# Designing a nanobody against D-aminoacyl-tRNA deacylase

The target was D-aminoacyl-tRNA deacylase from Clostridium sp.

Target sequence: MKVVVQRSKKSSVKVTDKVVGSINHGLVLLVSFTAEDSSKEIDWMINKILHLRIFDDENKIMNKSVLDVTGEILSISQFTLYANCNKGCRPSYQKALNGRDANTLYQEFNRKLKKYIHVEEGIFGSDMLVNIENDGPVTIILEKNKEVC

Starting nanobody, numbered sequentially along the chain: QVQLQESGGGLVQAGGSLRLSCAASGRTFSLTAMGWFRQAPGKEREFVATVNSKTGRIVYADFVKGRFTLSRDNAKNMVYLQMNSLKPEDTAVYYCGAYEVPTTDYPTDIIWYWGQGTQVTVSS

Binding was never measured, and every structure and outcome here is a computed prediction.

## The loops facing target L67, D68 and T70

The first candidate carried V101I in the binder's CDR3 and was predicted to bind about as well as the starting design. Valine had rested against target D68, and the longer isoleucine also reached L67. Elsewhere, binder K54 lost its salt bridge to target E58. The starting design remained the running best.

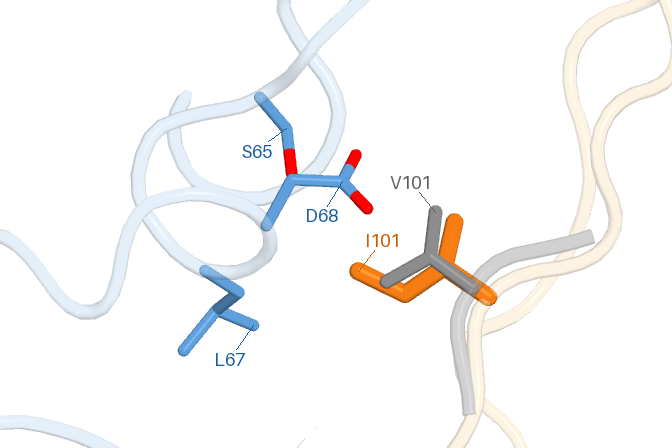
V101I beside target S65, L67 and D68, with the old side chain gray, the new one orange and target residues blue. Each close-up shows one of several predicted models, with close polar atoms joined by dashes; the text counts only contacts that most of the models share.

With T103Y and Y106D together in CDR3, the binder was a weaker predicted hit than the running best. The new Y103 met target N63, where threonine had made no steady contact, while D106 gave up the tyrosine's glancing contact with target R53. The pair could not show which change was responsible, and both were dropped.

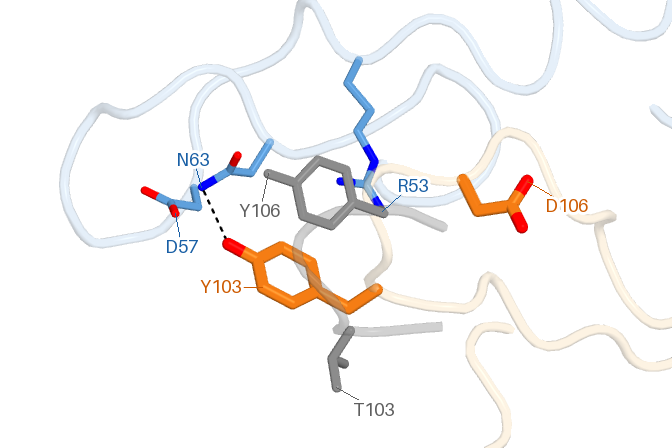
T103Y and Y106D with target R53, D57 and N63.

In the model, V101M appeared to leave the binder far worse at binding. The valine's contact with target D68 gave way to a complex that could not be placed reliably. Since isoleucine had been tolerated, the position may prefer a compact, β-branched side chain to a long, flexible one.

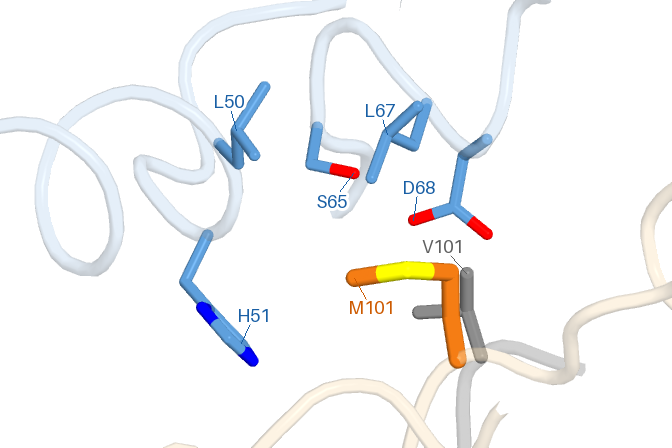
V101M near target H51, L67 and D68.

When CDR2 received T50F, the binder was expected to bind less strongly. Both side chains only brushed target T70. Binder Y99 and V101 gained contacts, but framework F37 lost target Y116, and framework F47 lost both its contact with target I117 and its backbone hydrogen bond to K114. The bulky ring may have shifted how the framework sat.

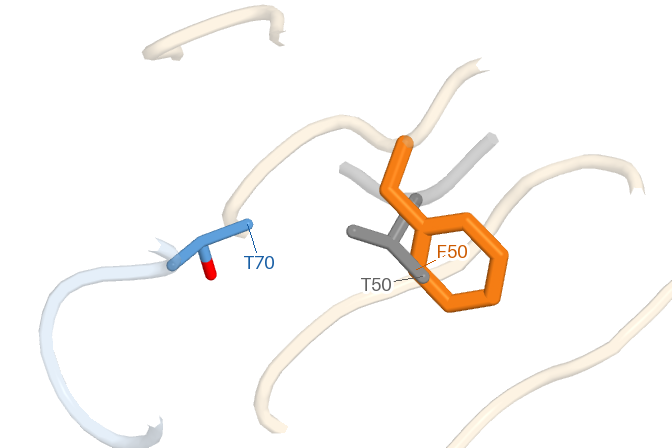
T50F next to target T70.

Y99I, in CDR3, sent predicted binding far below the running best. The tyrosine had lain against target L67 and hydrogen-bonded to its backbone. Isoleucine offered a hydrophobic surface but no ring or hydroxyl, and no dependable binding arrangement emerged.

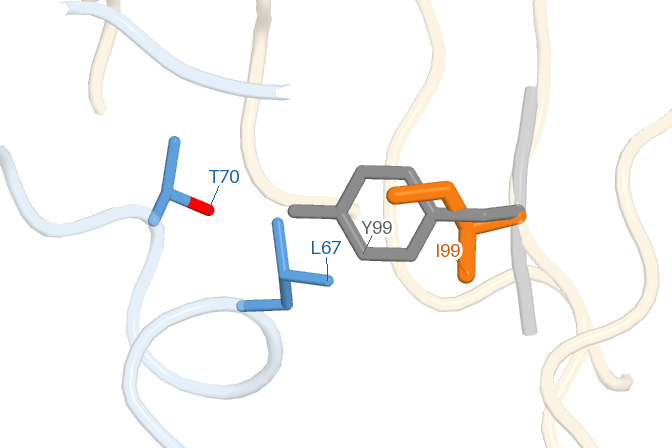
Y99I overlaid on the earlier pose, with target L67 and T70.

The Y99H variant's predicted affinity also sank far below the running best, again without a reliable pose. Histidine is aromatic and can donate a hydrogen bond, but it is shorter and more polar than tyrosine. It probably could not both cover target L67 and reach its backbone.

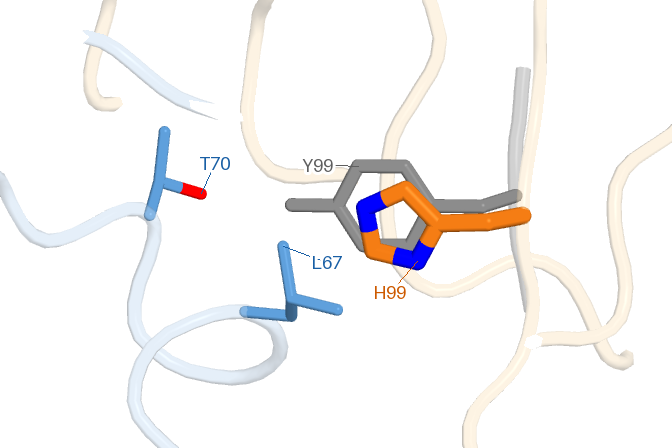
Y99H beside target L67 and T70.

Combining A33V in CDR1 with P107V and D109P in CDR3 made the modelled binding much worse. Binder A33 had only grazed target T70, D109 had grazed N47 and H51, and P107 had no steady partner. The variant could not be positioned with confidence. Removing one proline and adding another might have reshaped CDR3, although no change was isolated.

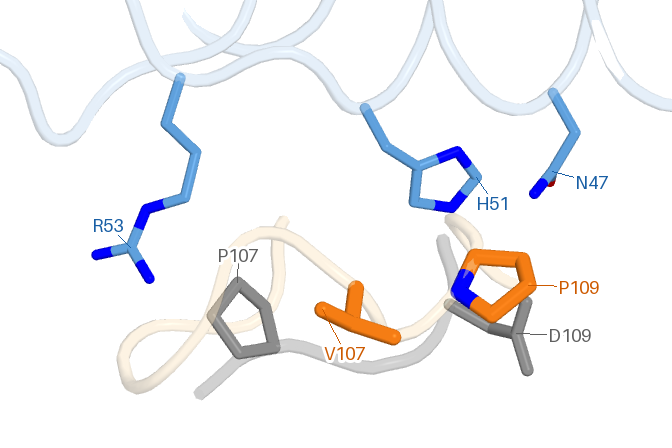
D109P and P107V overlaid on the earlier pose, with target N47, H51 and R53.

The candidate with A33T, Y99M and V101E was a far weaker predicted hit, and its placement was uncertain. It removed the tyrosine that had gripped target L67 and put a carboxylate where valine had touched the acidic target D68. Either could have been costly, and the part played by A33T was unknown.

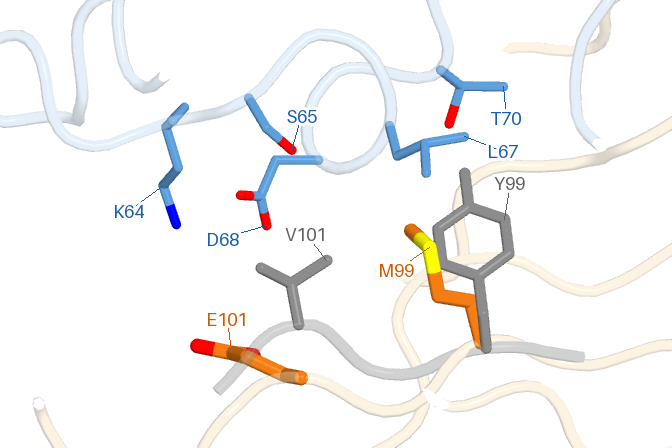
Y99M and V101E overlaid on the earlier pose, with target L67, D68 and T70.

## The aromatic contact with target Y116

W112F, at the end of CDR3, appeared to leave the binder no better or worse in the model. Phenylalanine lay against target Y116 as tryptophan had, suggesting that the smaller ring sufficed. Binder P107 gained contacts with target N47 and H51, while framework E44 lost its salt bridge to target R111, among other shifts. The starting design was retained.

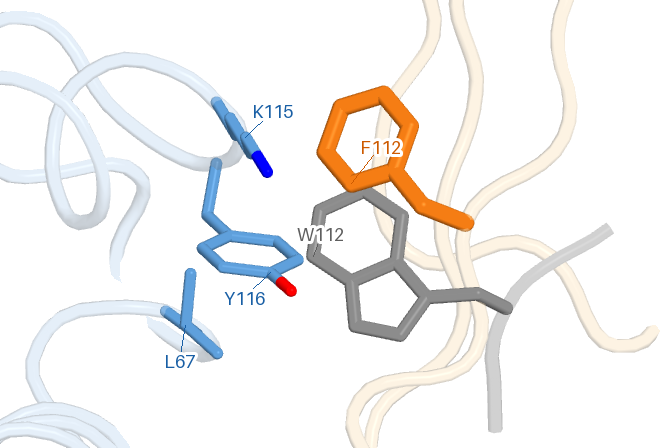
W112F with target L67, K115 and Y116.

## CDR2 and CDR3 across the target's loops

Given R57K in CDR2 along with V101I and T103Y, the binder was predicted to bind more strongly. Lysine kept the arginine's hydrogen bond to the backbone of target T70 and hydrogen-bonded to target H25, which arginine had simply rested against. Binder I101 again reached target L67, while Y103 had no steady partner. V101I alone had been neutral, but the gain could not be assigned to any one change. All three were carried forward in the new running best.

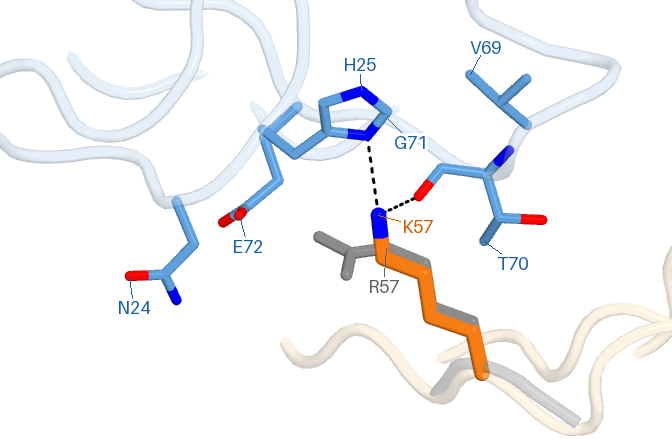
R57K among target H25, T70 and E72.

P107D, in CDR3, raised predicted binding above that running best. Proline had made no steady contact, and aspartate only skimmed target R53. Binder Y103 now met target N63 and binder K57 settled against T70, although binder I110 lost its backbone hydrogen bond to target H51. Attraction to the positive arginine or a more flexible loop might explain the gain. This candidate became the running best.

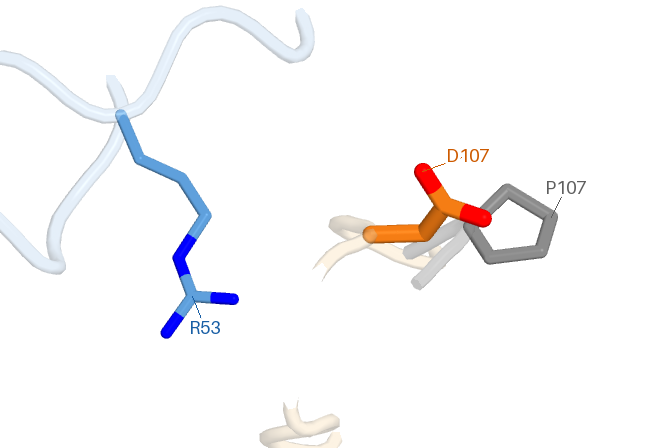
P107D near target R53.

With Y99S and I101D, predicted affinity fell far below the running best, and no trustworthy pose was found. Both of the original side chains had covered target L67. Serine was probably too short to replace tyrosine, and aspartate brought a negative charge toward target D68, but their effects could not be separated.

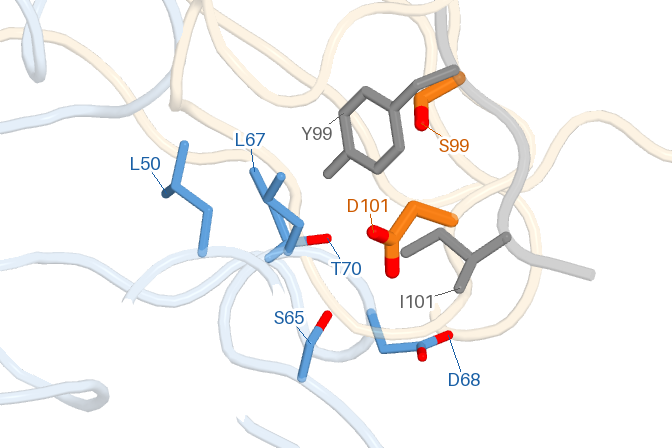
I101D and Y99S overlaid on the earlier pose, with target L67, D68 and T70.

K57Q with Y103N made the computed binding much worse, and the binder adopted a different pose. Glutamine still touched target T70 but lacked the lysine's hydrogen bonds to H25 and the T70 backbone. The smaller asparagine lost the tyrosine's contact with target N63. Either loss might have contributed, or followed from the move.

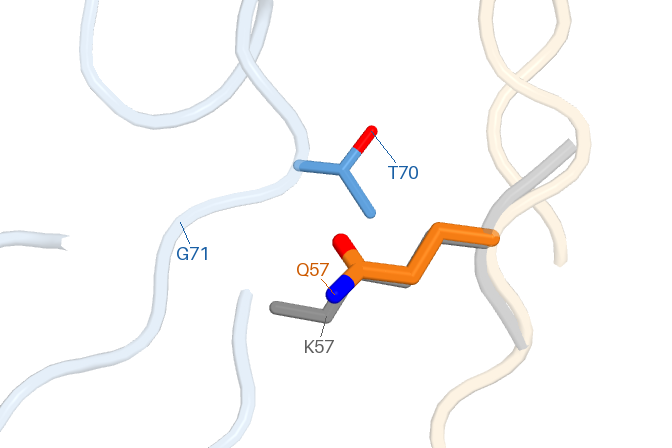
K57Q and target T70 and G71, with the old binder overlaid on the new pose.

## CDR3 around target H51, R53 and L67

Y106D on its own gave a far weaker predicted hit than the running best. The faint contact with target R53 disappeared, binder V59 lost target T70, and binder I110 lost L50. So light a direct contact hardly explained the drop, and the ring may instead have supported the loop's shape. The result also made Y106D the likelier cause of the earlier decline when it was paired with T103Y.

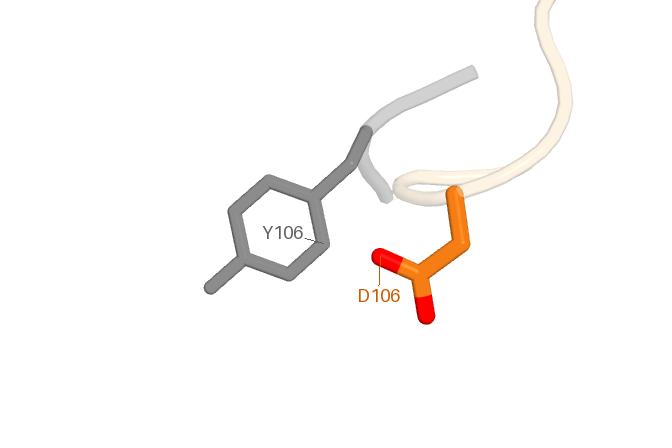
Y106D, with the old binder overlaid on the new pose and no target residue close enough to draw.

In the model, Y99L left the binder far worse at binding, with no reliable placement. Leucine could not supply the tyrosine's hydrogen bond to the backbone of target L67. Together with isoleucine and histidine, it suggested that neither hydrophobicity nor a smaller polar ring was enough here.

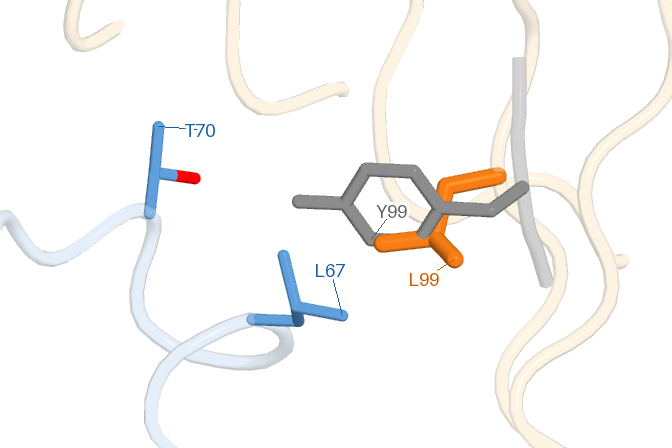
Y99L overlaid on the earlier pose, with target L67 and T70.

Once T104E was introduced into CDR3, the binder was expected to bind much less strongly. The backbone of T104 had hydrogen-bonded to target R53, whereas glutamate made no steady contact despite its complementary charge. Binder Y103 also lost target N63, though binder I110 regained its bond to H51. Replacing the β-branched threonine may have altered the loop's path.

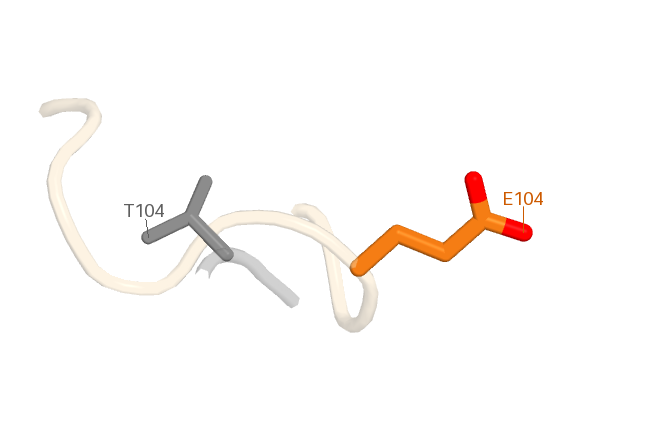
T104E, with the old binder overlaid on the new pose and no target residue within drawing range.

T55S in CDR2 and T108Y in CDR3 together moved predicted binding up from the running best. Neither residue at position 55 held a steady contact. At 108, threonine had only touched target H51, while tyrosine lay against both H51 and R53 and hydrogen-bonded to the H51 backbone. This made T108Y the more plausible contributor, though it was not tested alone. The bond from binder T104 to target R53 was lost, so it was apparently dispensable here. Both changes were kept.

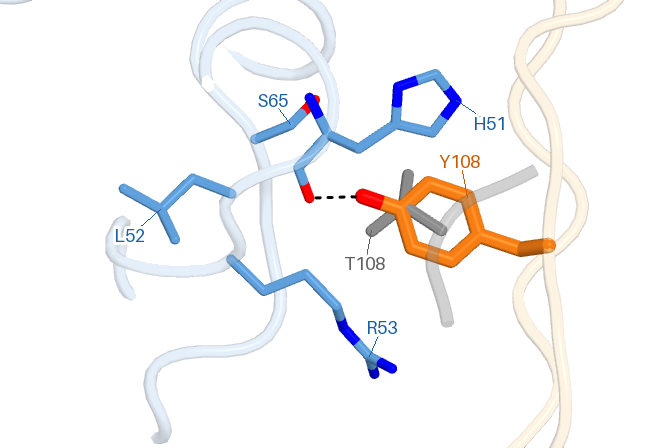
T108Y among target H51, L52, R53 and S65.

## The assembled interface

That candidate was the best overall. It carried T55S, R57K, V101I, T103Y, P107D and T108Y, had a confidently modelled interface, and was predicted to bind far better than the starting design.

Final sequence: QVQLQESGGGLVQAGGSLRLSCAASGRTFSLTAMGWFRQAPGKEREFVATVNSKSGKIVYADFVKGRFTLSRDNAKNMVYLQMNSLKPEDTAVYYCGAYEIPYTDYDYDIIWYWGQGTQVTVSS

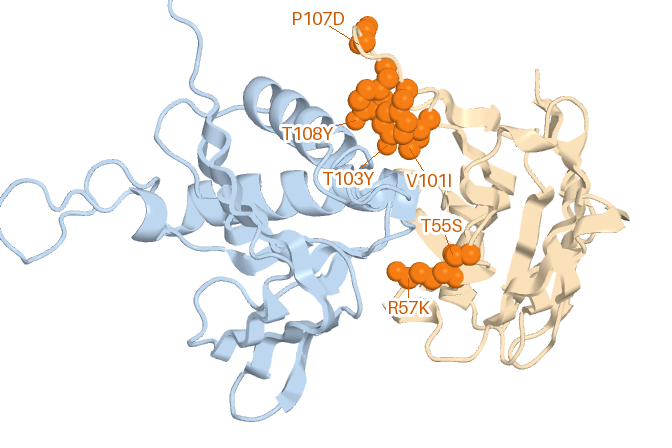
The whole final complex, with the target pale blue, the binder pale orange and the side chains that differ from the start as orange spheres.

## What the target wants from a binder

The predictions favored close coverage of target L67 and D68, using tyrosine at binder position 99 and a β-branched valine or isoleucine at 101. They also favored designs with further CDR3 tyrosines, whose rings can cover a surface while their hydroxyls hydrogen-bond. In the final model, Y108 covered target H51 and R53, and Y103 lay against target R53, N63 and D68, bonding to D68 and the backbones of N63 and S65. Aspartate was preferred to proline at binder position 107, while Y106 and T104 were worth preserving.

Around target T70, the favored designs had binder N52 and a long, basic residue at 57 as hydrogen-bonding partners. Hydrophobic contacts completed the interface: binder I110 met target L50, H51 and L67, framework F37 and F47 covered target K115 through H118, and tryptophan or phenylalanine at binder position 112 met target Y116. Framework E44 paired with the positive target R111 and K115.

The predictions argued against replacing binder Y99, placing methionine at 101 or phenylalanine at 50, and introducing aspartate at 106 or glutamate at 104. Acidic residues at 101 also looked unpromising, although they appeared only alongside the loss of Y99.